The target is a CSN8/PSMD8/EIF3K domain-containing protein from Mesangiospermae.

Target sequence: MGREITNSAAAANQKQQSTTSYTVEQLVAVNPYNPDILPDLENYVNEQVSTQTYSLNANLCLLRLYQVEPDRMSTKIVARILIKALMAIPAPDFSLCLFLIPERVQMEEQFKTLIVLSHYLETARFRQFWDEAAKSRHILEVVPGFEQAIQAYAVHVLSLTYQKVASP

Starting minibinder: MSAAEQIAQQVVDIFQEGNFSPEEAREKFRIVRELLGPDFMDELARAAADDPELMRQYRKAFQ

Computed backbone of the complex, before any changes:
């Protein structure tokens, strides 16, 4: 509501020259350390969630910017990044993202839960994973398709376990 | 078809192509529940509904 602010002269002049003329991937490629792209990267995380797409490179860029400007960090955005990264299993994306998150933030209950879930998946403890995920649905439901992504991975595990291979 | 339906159909395909004995099929259904979670099993039953033999094995695994 108050975003259409009465800084009218300055706001009108910015419409023709903005970073919105570039894709987020282009903004990252040009200068990944530019703190001015932080809002574009946060919007891109929300776009990945709503359209069920994923960009590790853009998300790592955002996490690095949070390290440089920690008072601008949004833990809501960090949670979405981590949940998306967990959905990318077996790729190591969750661990890569977690390395960029301060230990104090990792100690928050929602992040401890995500870390526990990652450990269950890494150790193939699927029963414990599903038990914990059911208790933590309120954390996970912010990212649509989470259960299906894990189930798709589980089907891959299943097919490898029961695949008929030629015996020499 | 939804993501859940596609995943369930992939599991059905594994069973239909696998040439499993009845005992093997029952044990594999138990493993499927462990790997994909208990909430998945309704979708699996729906995907397997057109295969009466597979449904018999499914029901026996969880009776």
């Amino acid at each position: 509501m108050g975003r259409e602010i009465t800084n009218s002269a300055a706001a009108a002049n910015q419409k023709q020259q903005s970073t919105t003329s570039y894709t987020v991937e282009q903004l990252v490629a040009v200068n990944p350390y530019n703190p001015d792209i932080l809002p574009d990267l946060e919007n891109y995380v929300n776009e990945q969630v709503s359209t069920q797409t994923y960009s590790l490179n853009a998300n790592l860029c955002l996490l690095r910017l949070y390290q440089v400007e920690p008072d601008r960090m949004s833990t809501k955005i960090v949670a979405r990044i981590l949940i998306k990264a967990l959905m990318a299993i077996p790729a190591p994306d969750f661990s890569l993202c977690l390395f960029l998150i301060p230990e104090r933030v990792q100690m928050e209950e929602q992040f401890k839960t995500l870390i526990v879930l990652s450990h269950y998946l890494e150790t193939a403890r699927f029963r414990q994973f599903w038990d914990e995920a059911a208790k933590s649905r309120h954390i996970l439901e912010v990212v649509p398709g989470f259960e299906q992504a894990i189930q798709a991975y589980a089907v891959h595990v299943l097919s490898l376990t029961y695949q008929k291979v030629a015996s020499p | 078809m939804s993501a859940a339906e596609q995943i369930a159909q992939q599991v059905v395909d594994i069973f239909q192509e696998g040439n499993f004995s009845p005992e093997e099929a029952r044990e594999k259904f138990r493993i499927v529940r462990e790997l994909l979670g208990p909430d998945f099993m309704d979708e699996l039953a729906r995907a397997a509904a057109d295969d009466p033999e597979l449904m018999r094995q499914y029901r026996k695994a969880f009776q």

All structures and effects described here are a model's predictions, unverified by experiment.

## Round 1: I7V, E34Y, L35A

Our calculations indicate that I7V, E34Y and L35A together strongly disfavor complex formation. In the starting design, our reference, Ile7 lies against the target's Gln148, Gln151 and Ala152, Glu34 against its Arg127, and Leu35 against its Phe126 and Leu158. The variant cannot be placed reliably. Shrinking two hydrophobic side chains may be responsible, but no change is isolated.

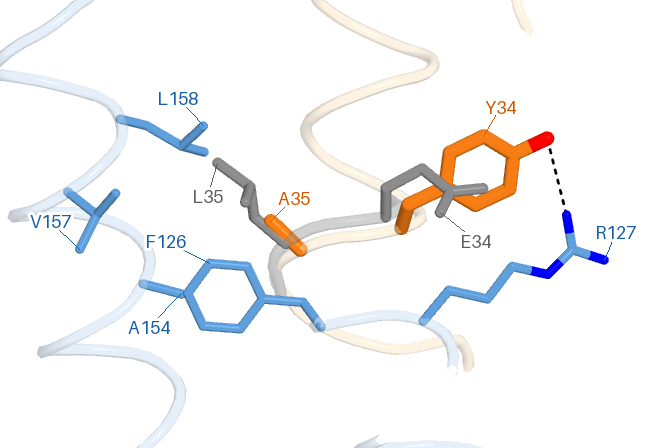
L35A and E34Y near the target's Phe126, Arg127 and Leu158, with old side chains gray, new ones orange and target residues blue. In every panel, a dashed line is a polar contact in that particular model; the text follows the consensus of the predictions, so the two can differ.

## Round 2: G37A

The predicted effect of G37A on binding is a large reduction. The binder's Gly37, in the loop after helix 2, grazes the target's Trp130, and with alanine no dependable binding mode emerges. The turn may need a backbone shape that suits glycine, or lack room for a methyl group.

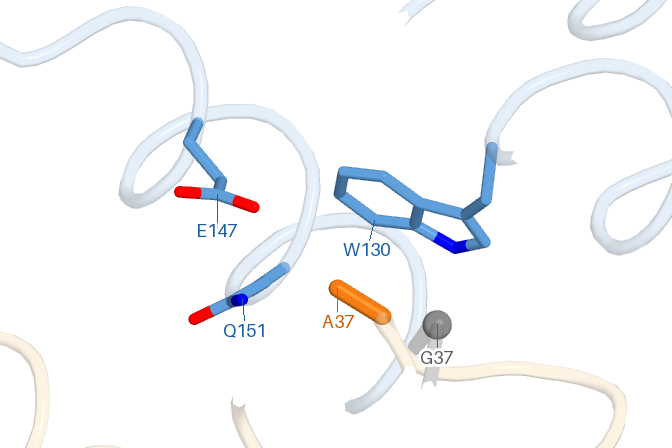
G37A near the target's Trp130, Glu147 and Gln151.

## Round 3: A4T, I7L, E34D

For A4T, I7L and E34D, the computed effect is about neutral. On helix 1, Thr4 brushes the target's Gln148 and Gln151, while Leu7 trades Gln148 for Val155. Asp34 stays against the target's Arg127. The reference stands.

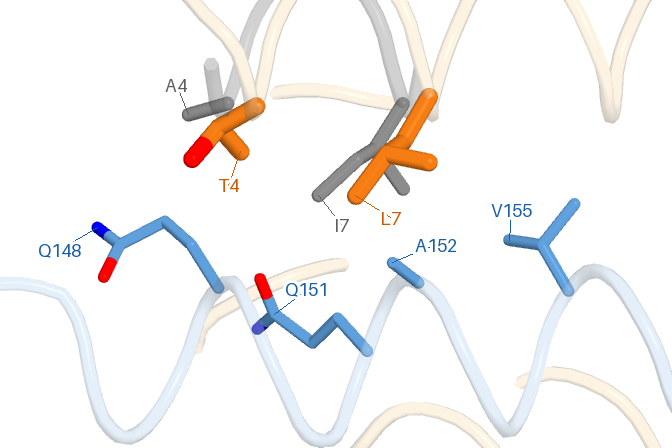
I7L and A4T beside the target's Gln148, Gln151, Ala152 and Val155.

## Round 4: I14T, K28G, L36I

With I14T, K28G and L36I, the binder is predicted to bind more loosely. In the reference, Ile14 skims the target's Val155, Leu158 and Ser159, and Lys28 rests on its Tyr162. Leu36 covers the target's Gln151, Ala154 and Val155, with a backbone hydrogen bond to Gln151. The variant's placement is uncertain, and lost nonpolar surface, a glycine within a helix or altered branching could each contribute.

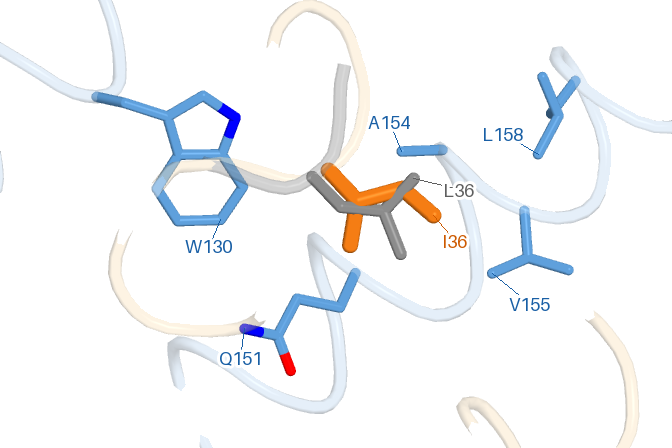
L36I among the target's Gln151, Ala154 and Val155.

## Round 5: A3V

Calculations indicate that A3V is roughly neutral toward complex formation. Near the start of helix 1, either side chain sits against the target's Gln148, so the extra bulk finds no new partner.

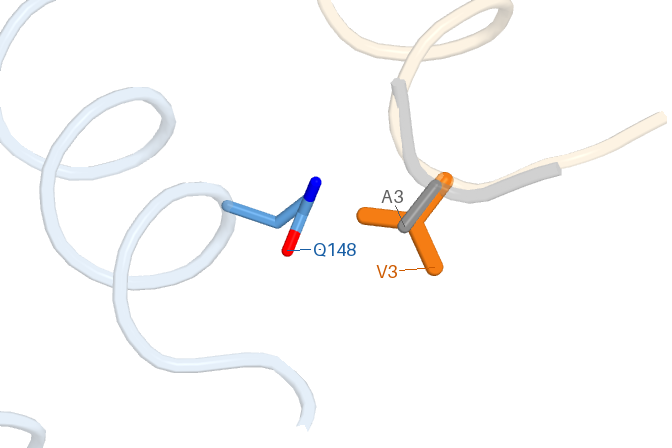
A3V next to the target's Gln148.

## Round 6: I7L

Judged against the reference, I7L alone has little predicted effect. Leu7 keeps the target's Gln151 and Ala152 and again exchanges Gln148 for Val155. The binder's Gln10 also reaches Val155, while its Ala3 leaves Gln148. These gains and losses may cancel.

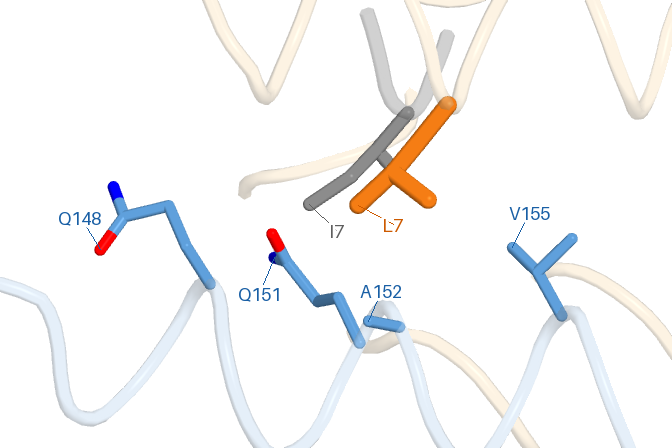
I7L with the target's Gln148, Gln151, Ala152 and Val155.

## Round 7: V11L

V11L is computed to be unfavorable for binding. Val11, on helix 1, meets the target's Leu158, but the leucine variant has no well-defined position on the target. Leucine preserves the hydrophobic character, so the likelier problem is its longer reach in a tight space.

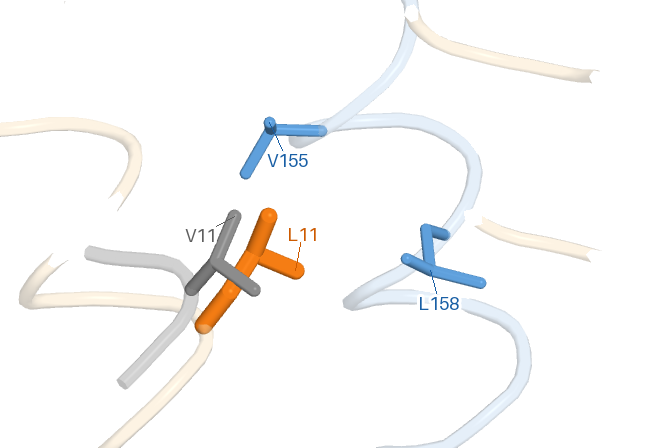
V11L facing the target's Val155 and Leu158.

## Round 8: G18H, L35I, L36M

A binder carrying G18H, L35I and L36M is expected to bind much like the reference. Where Gly18 has no lasting contact, histidine lies on the target's Tyr162 and hydrogen-bonds to its backbone. Ile35 and Met36 retain their predecessors' contacts and add the target's Ala154 and Leu158, respectively. The patch seems to accept other sizable hydrophobic residues, though the extra contacts bring no net gain.

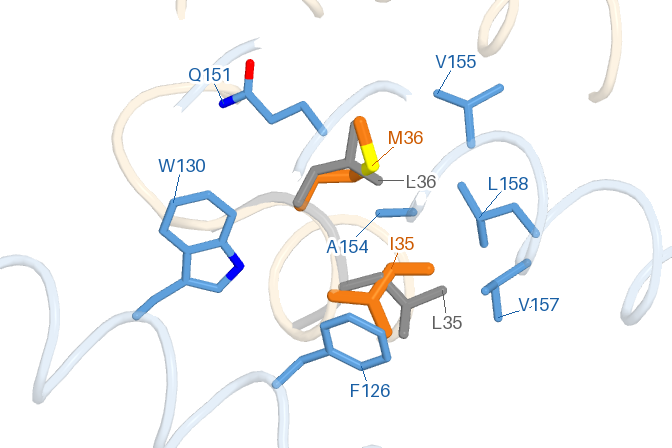
L36M and L35I against the target's Phe126, Trp130, Ala154 and Leu158.

## Round 9: Q57E

Our calculations show Q57E to be about neutral toward complex formation. Neither residue at this helix 4 position engages the target, which probably explains why the added charge matters little.

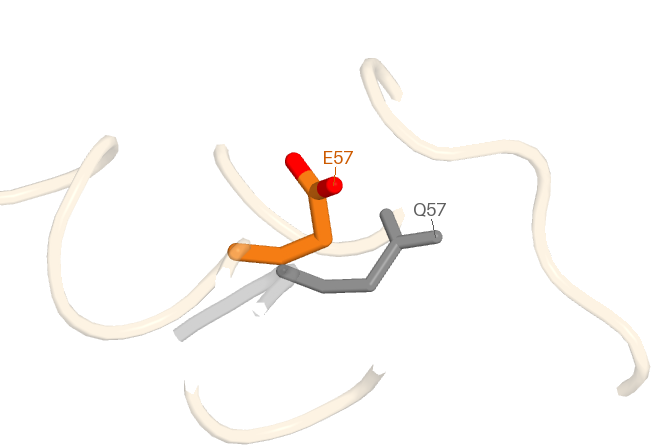
Q57E, with no target residue close enough to draw.

## Round 10: A4T

The predicted effect of A4T alone is a large improvement, and this design becomes the reference. Thr4, like alanine, only grazes the target's Gln148, so its own contacts do not explain the gain. Farther along helix 1, Gln10 now meets the target's Val155, and Phe15 its Leu158 and Tyr162. The binder's Asp39 also moves clear of the like-charged target residue Glu147. The helix may be seating differently. Round 3 includes A4T without this benefit, suggesting that its companion changes mask it.

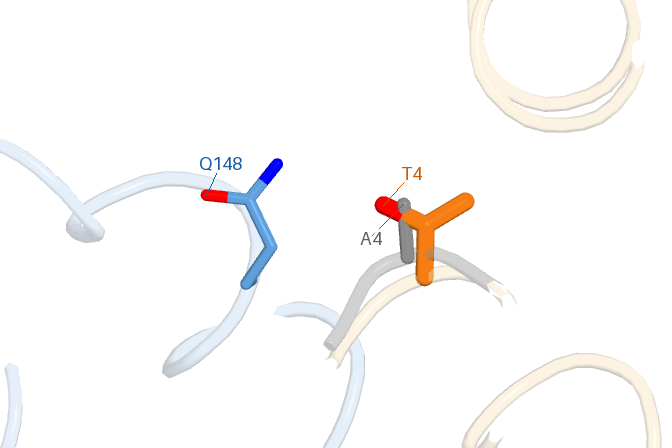
A4T beside the target's Gln148.

## Round 11: K28L

K28L is computed to be favorable for binding and joins A4T in the reference. On helix 2, lysine contacts the target's Tyr162, whereas leucine contacts both Tyr162 and Leu158. An uncharged, branched side chain plausibly suits this nonpolar pair better. Thr4 also gains a hydrogen bond to the target's Gln148, although the binder's Phe15 and Pro38 lose their contacts.

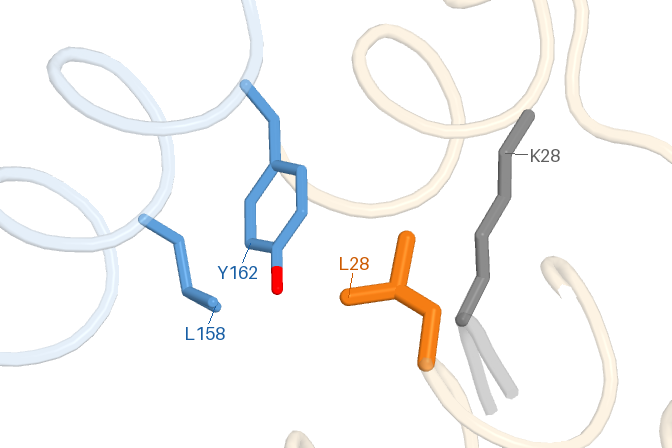
K28L against the target's Leu158 and Tyr162.

## Round 12: S2T, I7L, I31V

With S2T, I7L and I31V, the binder is predicted to bind more tightly, and all three are carried forward. Position 2 stays off the target, and Val31, like isoleucine, only skims the target's Leu158 and Tyr162. Leu7 again shifts from Gln148 toward Val155, a natural hydrophobic partner. Since I7L alone is neutral on the starting design, the gain may depend on the new background or the other two changes.

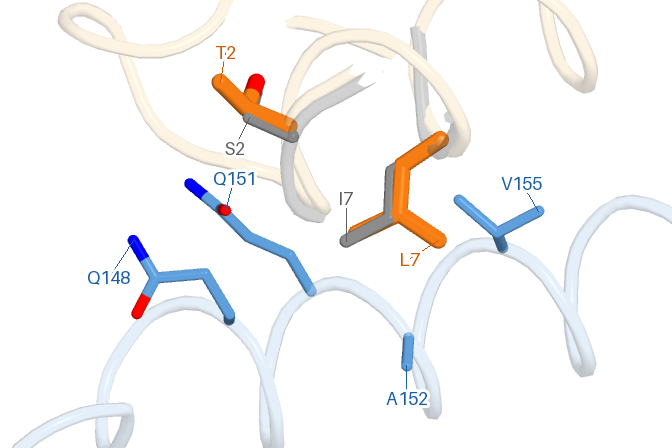
I7L and S2T, shown with the target's Gln148, Gln151, Ala152 and Val155.

## Round 13: I14V, L28P, L35I

Calculations indicate that I14V, L28P and L35I strongly disfavor complex formation. Position 14 slips from the target's Leu158 to its Ser159, Pro28 still touches Tyr162, and Ile35 adds Ala154. Proline is the leading suspect because it can disrupt helix 2, and L35I appears in round 8's neutral combination. Still, the changes are not separated.

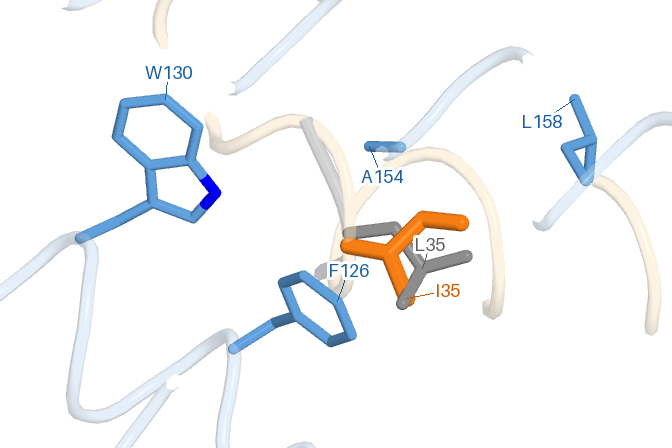
L35I among the target's Phe126, Trp130, Ala154 and Leu158.

## Round 14: V11I, N19Y, F40Y

The modelled effect of V11I, N19Y and F40Y on binding is a large reduction. Ile11 presses more closely on the target's Val155 and Leu158, Tyr40 does so on its Gln151, and loop position 19 stays out of contact. These contacts do not account for the loss. Crowding at position 11 would agree with round 7, but either tyrosine could contribute.

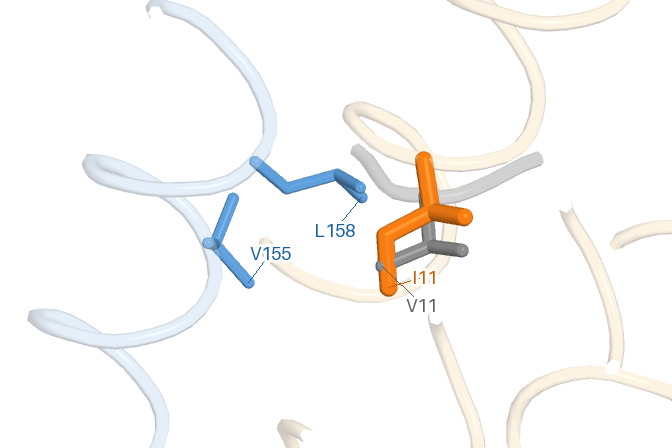
V11I facing the target's Val155 and Leu158.

## Round 15: L7F

L7F is computed to be unfavorable for binding. Phe7 keeps leucine's partners and adds the target's Gln148. Thr4 gains a hydrogen bond to the target's Gln151, but the backbone of Leu36 loses its bond to that residue. The ring may be too bulky, unsettling the contact made by helix 2.

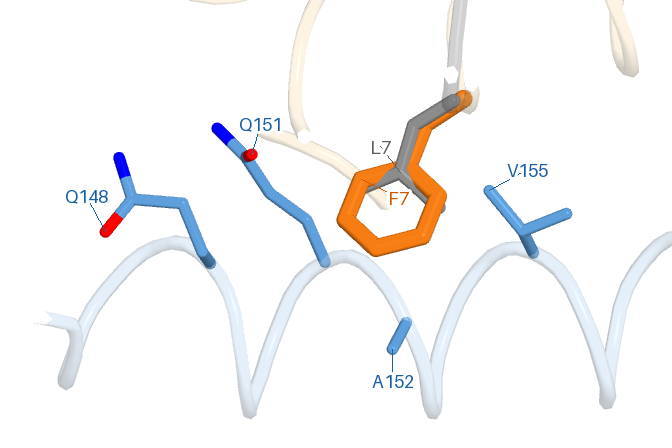
L7F against the target's Gln148, Gln151, Ala152 and Val155.

## Round 16: A45R

With A45R, the binder is expected to bind about as well as the reference. Neither side chain at this helix 3 position makes a lasting target contact, so the new charge apparently finds no partner.

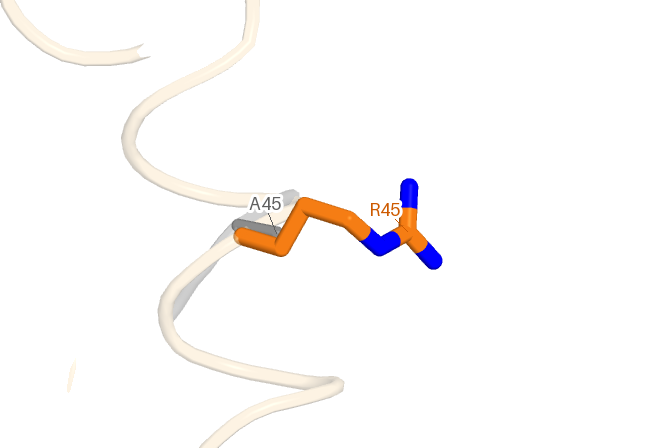
A45R, with no target residue near enough to show.

## Round 17: D39G

Our calculations indicate that D39G is roughly neutral toward complex formation. Asp39, on helix 3, forms a salt bridge with the target's Arg137 but also sits near its negatively charged Glu147. Glycine removes both interactions, which may offset each other. Asp39 stays.

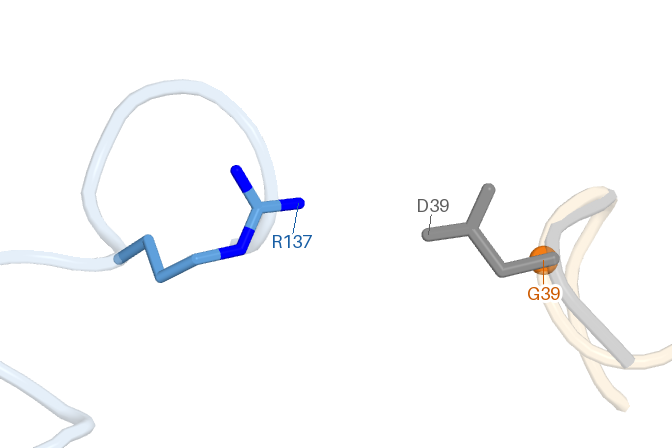
D39G near the target's Arg137.

## What the target wants

The best design comes from round 12. It carries S2T, A4T, I7L, K28L and I31V, and is predicted to bind far better than the start, with a confidently modelled interface.

Final sequence: MTATEQLAQQVVDIFQEGNFSPEEARELFRVVRELLGPDFMDELARAAADDPELMRQYRKAFQ

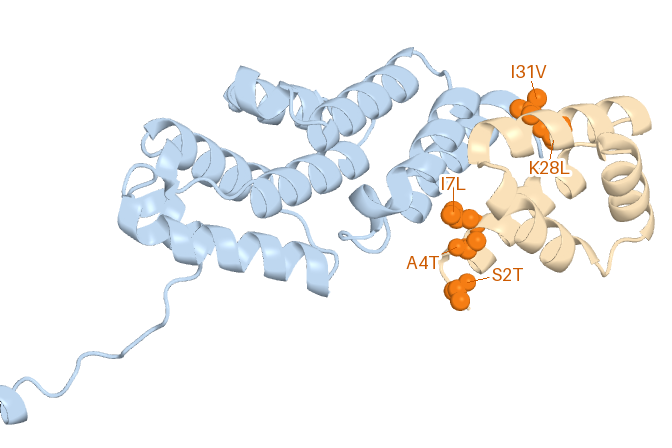
The final complex, with the target pale blue, the binder pale orange and side chains that differ from the start as orange spheres.

The predictions favor hydrophobic coverage of the target's helical face from Gln151 to Tyr162. The binder's Leu7 and Gln10 meet Val155, Ile14 and Val32 meet Leu158, and Phe20 and Leu28 meet Tyr162. Leu35 covers the target's Phe126 and Leu158, and Leu36 its Gln151, Ala154 and Val155. Their backbones hydrogen-bond to Trp130 and Gln151, respectively.

The best-supported choices are threonine at binder position 4, despite its sparse contacts, and leucine at 28. Positions 7, 35 and 36 appear to suit medium-sized hydrophobic side chains, with valine retained at 11 and glycine at 37. The charge changes tried at 39, 45 and 57 make little predicted difference.

The predictions argue against phenylalanine at 7, leucine at 11 and alanine at 37. On the weaker evidence of combined changes, they also discourage glycine or proline at 28 and smaller side chains at 14 and 35. Added contacts alone are a poor guide to predicted binding on this target.